Reshaping a nanobody against an actinomycete oxidase-like protein

The starting design was a 113-residue nanobody that sat with all three binding loops, CDR1 to CDR3, against its target, a pyridoxamine 5'-phosphate oxidase N-terminal domain-containing protein from Actinomycetes. All structures and binding outcomes here were computed, and none was measured.

Target sequence: MADDTYDPRTLIADSSLGILATIRANGLPQLSPVTTVYDRDADTVLVSMTAGRAKTVNLRRDPRAAVEFTSADGYTWATAEGAVTLTGPGTEPDGPEVDALVEYYRRGAGEHPDWDEYRSVMVSDRRVLMTLHIERVYGEKLR

Starting design: DVQLQASGGGSVQAGGSLRLSCVASQNLHGSFYVGWYRQVPGSQRERVALIVFKKIEYAGSVEGRFTISRDNAKNSIYLQMNNLKPEDSAVYYCRALIDDDYWGQGTQVTVSS

This is the structural model for those sequences.
């Protein structure tokens, strides 16, 4: 049965894979899997994406989004909703846009073995950092 | 467009070892989620091993016997499978979440008793 002591932010913090929902021009949702980092101090969910993807184009037009998380056994889930800001793509490996992607990696994975190469790839791949500013969280633990 | 090419499957006796490889057609620096899955006919595809950032997770049925690794210089993901059992027989698929969700074509592993 549902665990009424459950805090959905626990699953968000413990997860690295979520389903991002963005809004298409025609109003239908667009769903895709994304790798997430939760910043507890800022209460934000961070996602790295490329500038040309549908999700990124949708978010530039309409910053409303949600990310859903489900546990491996399917009995615990959480959704974070809010407004998104997008940072990038950066054109300078040493620039602030790429700095933000470095911090995203550091939070998720720790030190990269070759930061110069990572920074160069972030520029060449036209990487963008999505920051979801959480306005609402809900979810349930059924077991 | 990214392609994942899985290889290294084959037939072995129980107790044997195999090493699966998965080569991506472009760099994996943007891929923070890589893994191996397997499927027998008539069953759902199941997770075997994942690397998510620096965290490694295994299905309980393979823990201690299988090791996932990655080599970004070779754009490759590996699964070392030791002490194989007939229950490990399946098609094994690699997965990488780069700028989209990509799957390899599969490689057959057959373990005979």
């Amino acid at each position: 049965m549902a665990d009424d002591t459950y805090d959905p932010r626990t699953l968000i913090a413990d997860s690295s894979l979520g389903i991002l929902a963005t809004i298409r021009a025609n109003g239908l949702p667009q769903l895709s899997p994304v790798t997430t980092v939760y910043d507890r101090d800022a209460d934000t969910v961070l996602v790295s994406m490329t500038a040309g993807r549908a999700k990124t184009v949708n978010l530039r037009r309409d910053p409303r989004a949600a990310v859903e998380f489900t546990s491996a056994d399917g009995y615990t889930w959480a959704t974070a909703e809010g407004a998104v800001t997008l940072t990038g793509p950066g054109t300078e490996p040493d620039g602030p846009e790429v700095d933000a992607l470095v911090e995203y990696y550091r939070r998720g994975a720790g030190e990269h073995p070759d930061w110069d190469e990572y920074r160069s790839v972030m520029v060449s791949d036209r990487r963008v950092l999505m920051t979801l500013h959480i306005e609402r969280v809900y979810g349930e633990k059924l077991r | 467009d990214v392609q994942l090419q899985a290889s290294g499957g084959g037939s072995v006796q129980a107790g044997g070892s195999l090493r699966l490889s998965c080569v991506a057609s472009q760099n994996l620096h943007g891929s923070f989620y890589v893994g191996w899955y397997r499927q027998v006919p008539g069953s759902q595809r199941e997770r075997v091993a994942l690397i998510v950032f620096k965290k490694i997770e295994y299905a309980g049925s393979v823990e201690g016997r299988f090791t996932i690794s990655r080599d970004n210089a070779k754009n490759s993901i590996y699964l070392q499978m030791n002490n194989l059992k007939p229950e490990d027989s399946a098609v094994y698929y690699c997965r990488a979440l780069i700028d989209d969700d990509y799957w390899g074509q599969g490689t057959q592993v057959t373990v005979s008793s």

The binder's Phe32 and Phe53 both lay against the target's Thr35 and Tyr104, while its Asp99 and Asp100 formed salt bridges with the target's Arg53. Each variant was built on the best design so far, and its replacements were kept only if predicted binding improved.

The binder was first altered with glycine in place of His29 and methionine in place of Phe53. Its predicted grip loosened. His29, in CDR1, had hydrogen-bonded to the target's Glu117, and Phe53, in CDR2, had covered a broad patch including the target's Val37 and Ala109. The variant had no reliable pose, so its new contacts were unknown.

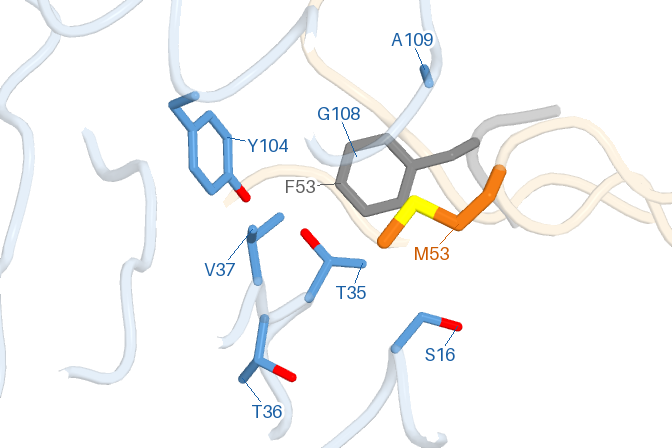
Methionine (new, orange) in place of Phe53 (old, gray), with target residues including Thr35, Val37 and Tyr104 in blue. Only one of the repeated predictions is pictured each time, with dashes for its possible hydrogen bonds; the text goes by what most predictions agree on, which may be fewer bonds.

With methionine in place of Ile98 and arginine in place of Asp99, binding was expected to weaken greatly. These CDR3 residues had made backbone hydrogen bonds to the target's Arg127 and Arg53, respectively. The new pose was uncertain, but a positive charge facing Arg53 could have turned attraction into repulsion.

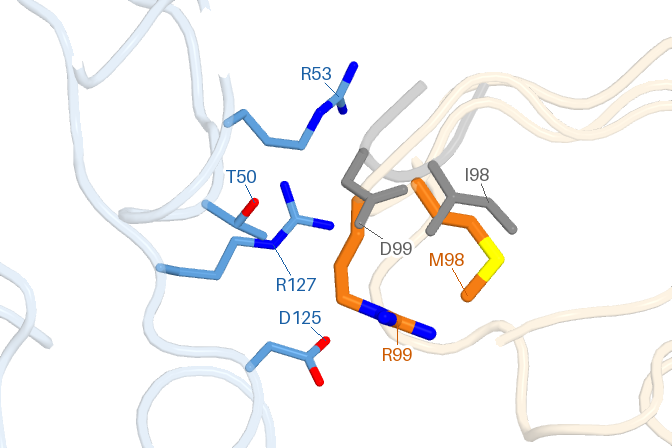
Methionine in place of Ile98 and arginine in place of Asp99, with the target's Arg53 and Arg127.

The variant with arginine in place of Gly30 and isoleucine in place of Asp99 had far lower predicted affinity than the best design so far. Gly30 had only grazed the target's Arg127. No clear pose emerged, though removing an acid and adding a base probably suited this arginine-bearing surface poorly.

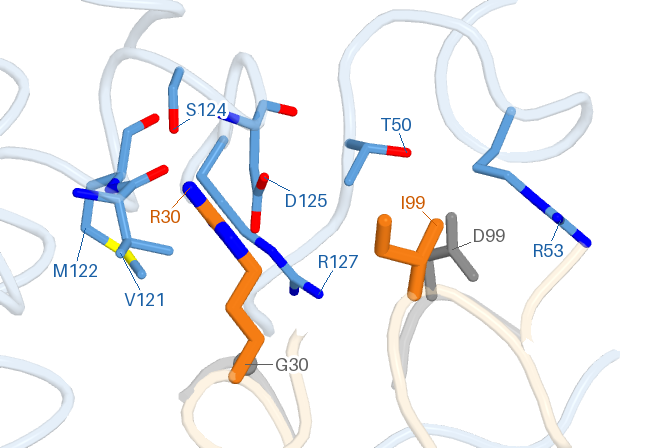
Arginine in place of Gly30 and isoleucine in place of Asp99, overlaid on the earlier pose, with the target's Arg53 and Arg127.

Modeling suggested that leucine in place of Asp99 and phenylalanine in place of Tyr102 loosened binding sharply. Tyr102 had merely brushed the target's Arg53. Leucine is roughly aspartate's shape without its charge, so the missing salt bridge was the likelier cause, although the new contacts were unresolved.

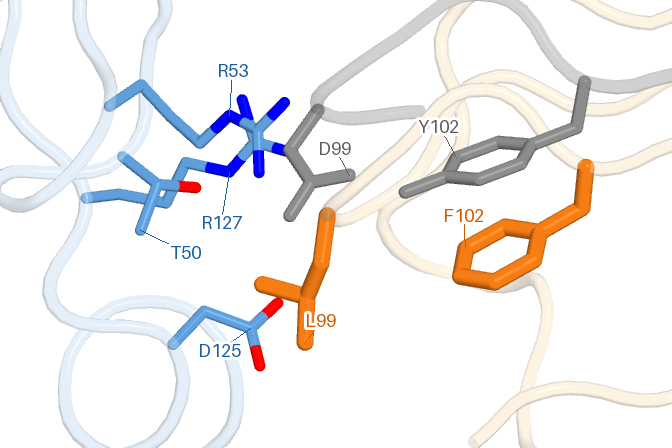
Leucine in place of Asp99 and phenylalanine in place of Tyr102, with the target's Thr50 and Arg53.

On the next prediction, glutamine in place of Phe32 and isoleucine in place of Leu97 made binding weaker. Phe32 had rested against the target's Tyr104 and Tyr105, and Leu97 against its Pro33 and Val34. A polar amide may have suited the rings less well, but without a dependable pose neither replacement could be singled out.

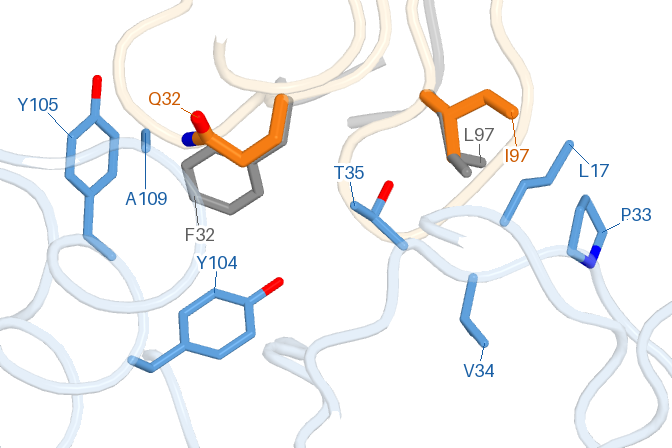
Glutamine in place of Phe32 and isoleucine in place of Leu97, with the target's Pro33, Val34, Tyr104 and Tyr105.

In simulations, the variant with tyrosine in place of Asp100 was predicted to bind less favorably than the best design so far. Its placement was unclear, but this lone replacement indicated that the position mattered, probably because neutral tyrosine cannot form a salt bridge with the target's Arg53.

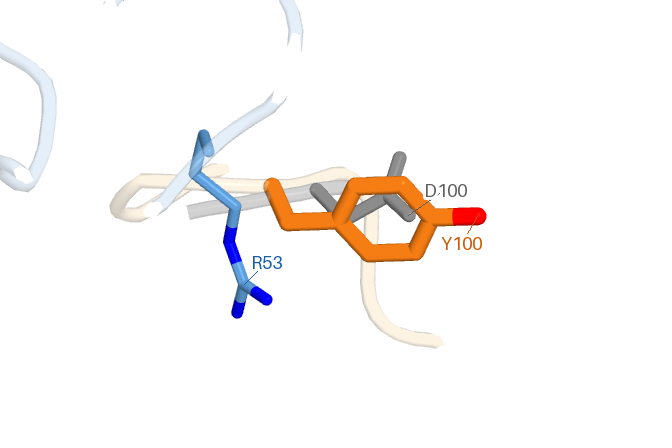
Tyrosine in place of Asp100, with the target's Arg53.

The binder next received threonine in place of both Asp99 and Asp100. Its modeled grip loosened greatly, and it found no settled pose. Threonine can hydrogen-bond, but polarity alone apparently did not substitute for negative charge beside the target's Arg53.

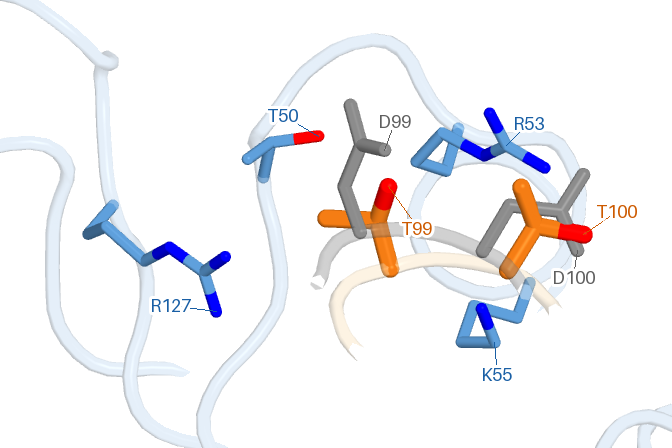
Threonine in place of Asp99 and Asp100, overlaid on the earlier pose, with the target's Thr50, Arg53 and Lys55.

When tyrosine was put in place of both Phe32 and Leu97, binding was expected to weaken. Both replacements added bulk and a hydroxyl where nonpolar side chains had met the target's strand from Pro33 to Thr35. Crowding was a possible cause, though the pose was too uncertain to tell.

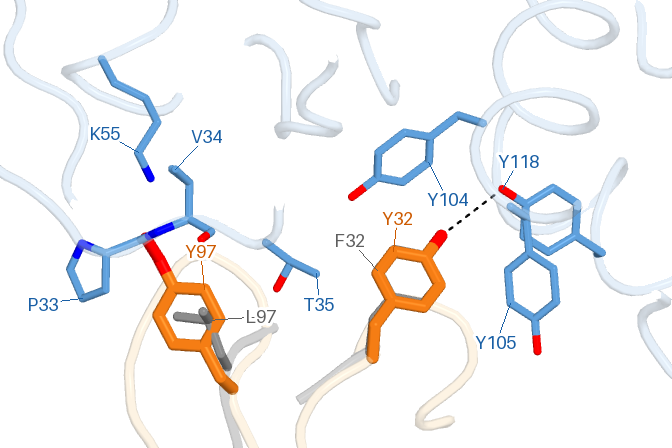
Tyrosine in place of Phe32 and Leu97, with the target's Pro33, Thr35, Tyr104 and Tyr105.

With threonine in place of Asn27 and phenylalanine in place of Tyr102, computed affinity was lower. Asn27 had only skimmed the target's Val121 and Asp125, and Tyr102 its Arg53. Such light contacts did not explain the loss, and the new ones could not be established.

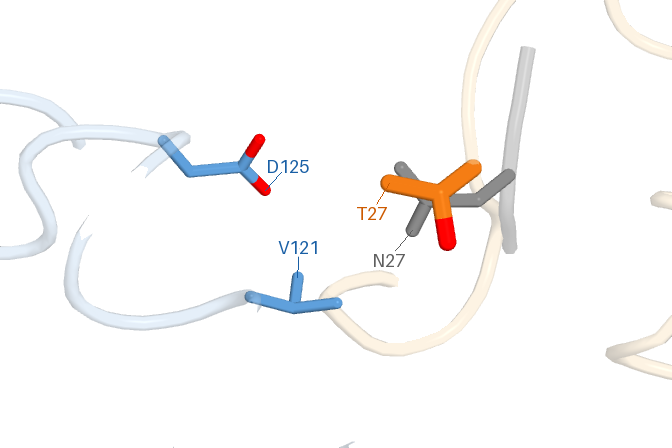
Threonine in place of Asn27, with the target's Val121 and Asp125.

The model suggested that tyrosine in place of Phe53 and leucine in place of Asp99 loosened binding considerably. It gave no trustworthy position for the added hydroxyl, but the large drop again accompanied the loss of Asp99's charge pairing with the target's Arg53.

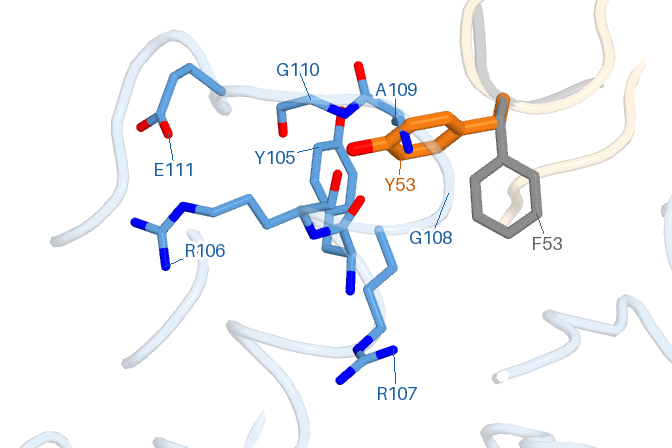
Tyrosine in place of Phe53, overlaid on the earlier pose, with the target's Tyr105 through Glu111.

Arginine in place of Asp100 was predicted to make binding weaker. The pose was doubtful, but the replacement removed an acidic partner of the target's Arg53. Since neutral tyrosine had also fared worse here, losing the salt bridge was a simpler explanation than repulsion alone.

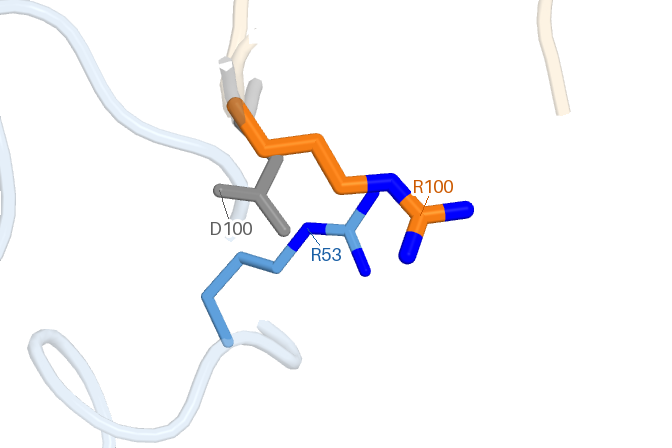
Arginine in place of Asp100, with the target's Arg53.

In simulations, the variant with isoleucine in place of Tyr33 and glycine in place of Asp99 had much less favorable computed binding. Tyr33 had leaned on the target's Leu17, and glycine left no side chain to meet the target's Thr50 and Arg53. No firm pose emerged, but the result matched the other Asp99 replacements.

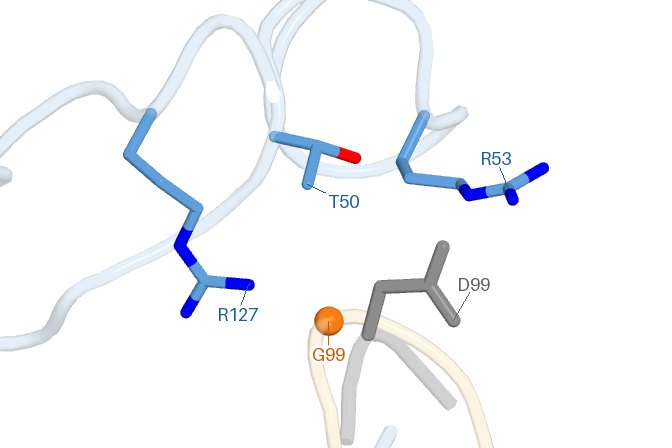
Glycine in place of Asp99, with the target's Thr50, Arg53 and Arg127.

The binder was then given methionine in place of Phe53 and serine in place of Ile98. Its predicted grip loosened. Phe53 had packed broadly, whereas Ile98 had bonded to the target's Arg127 through the backbone. With the new arrangement undetermined, the cause remained open.

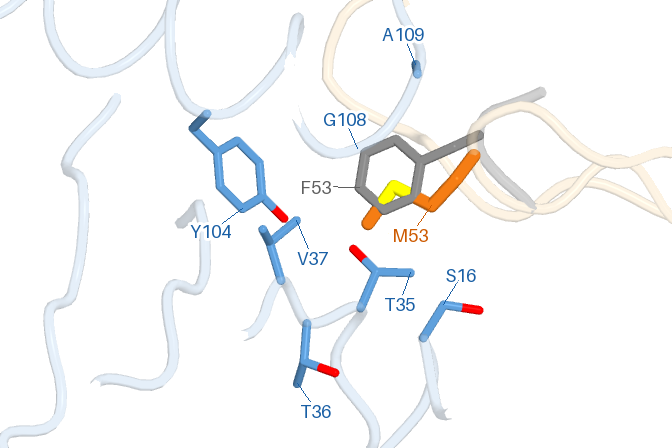
Methionine in place of Phe53, with the target's Ser16, Thr35, Val37 and Tyr104.

With methionine in place of Phe32 and alanine in place of Phe53, binding was expected to strengthen. Met32 kept the contacts with the target's Thr35, Tyr104 and Tyr105 and also reached Gly108 and Ala109, which the small Ala53 now hardly touched. The binder's His29 gained packing against the target's His112. Removing the ring at position 53 may have let flexible methionine fill the patch, though neither replacement was tested alone. Both were carried forward.

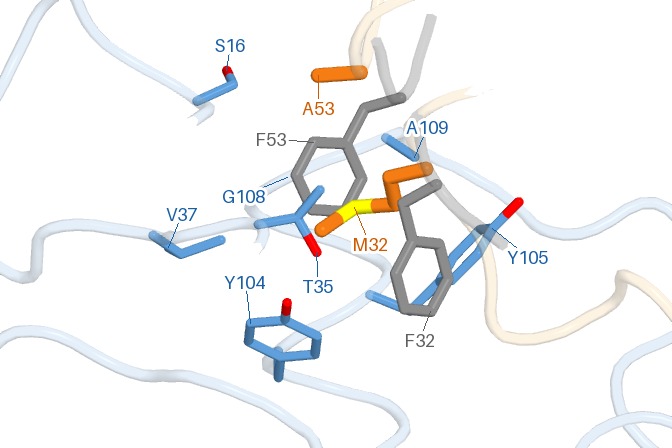
Methionine in place of Phe32 and alanine in place of Phe53, with the target's Tyr104, Tyr105, Gly108 and Ala109.

The variant with leucine in place of Val52 had higher predicted affinity than the best design so far. In CDR2, valine had touched the target's Ser16, and the longer leucine reached Leu17 as well. That added hydrophobic contact plausibly explained the gain, and Leu52 was kept.

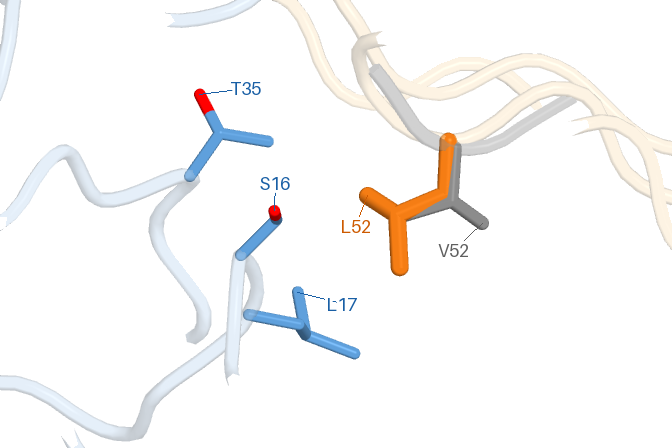
Leucine in place of Val52, with the target's Ser16, Leu17 and Thr35.

The modeled complex suggested that arginine in place of the binder's Lys55 and methionine in place of Tyr102 loosened binding. Neither residue at position 55 made lasting target contact, and Met102 lost tyrosine's faint touch on the target's Arg53. The binder's Asp99 even gained a salt bridge to the target's Arg127, so the contacts did not readily explain the decline.

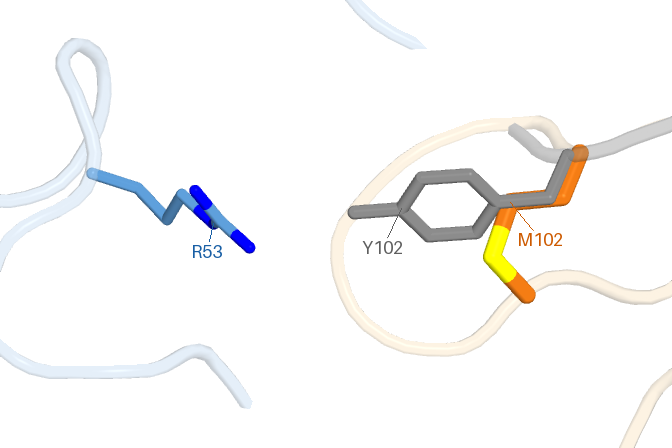
Methionine in place of Tyr102, with the target's Arg53.

Arginine in place of Lys54 and leucine in place of Ile98 were predicted to make binding much weaker. Lys54 had lain against the target's Gly108 and Ala109, with a backbone-to-backbone hydrogen bond to Gly108. Arg54 kept only the Ala109 contact and bonded instead to the backbone of the target's Arg107, while position 98 remained marginal. Elsewhere, the binder's Asn27 lost a hydrogen bond to the target's Asp125, and its His29 lost contact with the target's Val121, suggesting a disturbance that spread to CDR1.

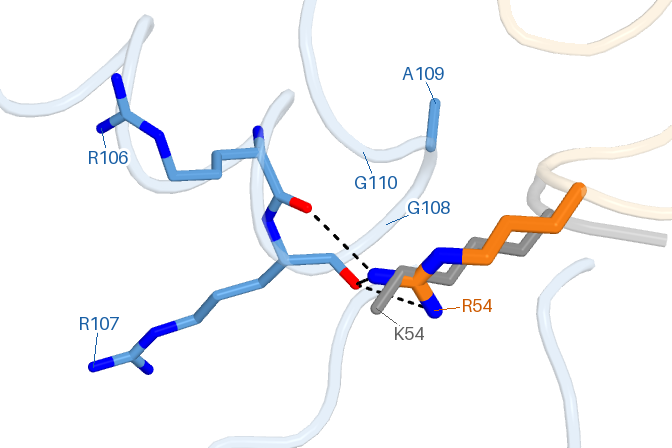
Arginine in place of Lys54, with the target's Arg107, Gly108 and Ala109.

In simulations, the variant with isoleucine in place of His29 and leucine in place of Tyr33 was predicted to bind far more favorably than the best design so far. Ile29 retained packing against the target's Glu117 and Val121, added Tyr118, and made a backbone hydrogen bond to His112 where histidine had both bonded and packed. Leu33 still met the target's Leu17, while the binder's Asn27 lost its packing against Val121. A branched hydrophobic residue may have fitted the target's helix better, but the gain belonged to the pair, and both were kept.

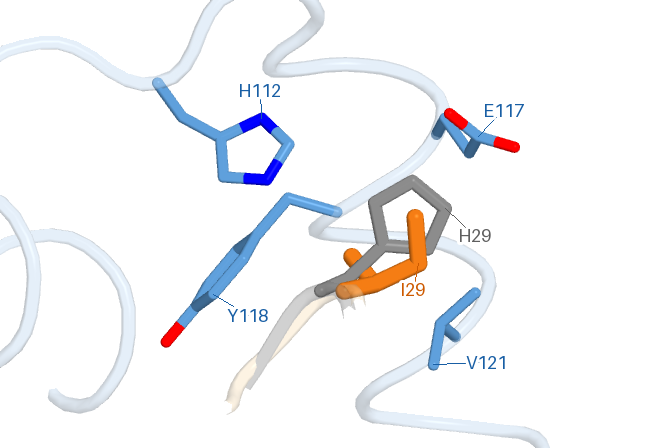
Isoleucine in place of His29, with the target's His112, Glu117, Tyr118 and Val121.

That variant was the best overall, with a confidently modeled interface and far better predicted binding than the start. It carried Ile29, Met32, Leu33, Leu52 and Ala53.

Final design: DVQLQASGGGSVQAGGSLRLSCVASQNLIGSMLVGWYRQVPGSQRERVALILAKKIEYAGSVEGRFTISRDNAKNSIYLQMNNLKPEDSAVYYCRALIDDDYWGQGTQVTVSS

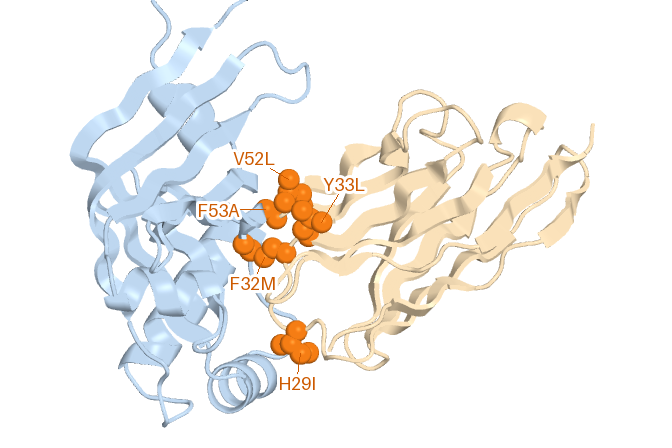
The final complex, with the target pale blue, the binder pale orange and the side chains that differ from the start as orange spheres.

For this target, the predictions favored nonaromatic hydrophobic side chains over much of the interface: Ile29 against the target's Tyr118 and Val121, Leu33 and Leu52 against its Leu17, and Leu97 against its Pro33 and Val34. Around the target's Tyr104, flexible Met32 with small Ala53 did better than two phenylalanines. Polar Asn27 added a hydrogen bond to the target's Asp125, and Lys54 lay along its Gly108 and Ala109.

Beside the target's Arg53, the predictions favored keeping both CDR3 aspartates. Replacing Asp100 alone weakened predicted binding, and every variant lacking Asp99 fared far worse, although each carried a second replacement and only Asp100 kept its salt bridge in the final model. The changes to avoid were neutralizing or reversing those charges and, on the less direct evidence of paired replacements, putting glutamine or tyrosine at position 32 or arginine at position 54.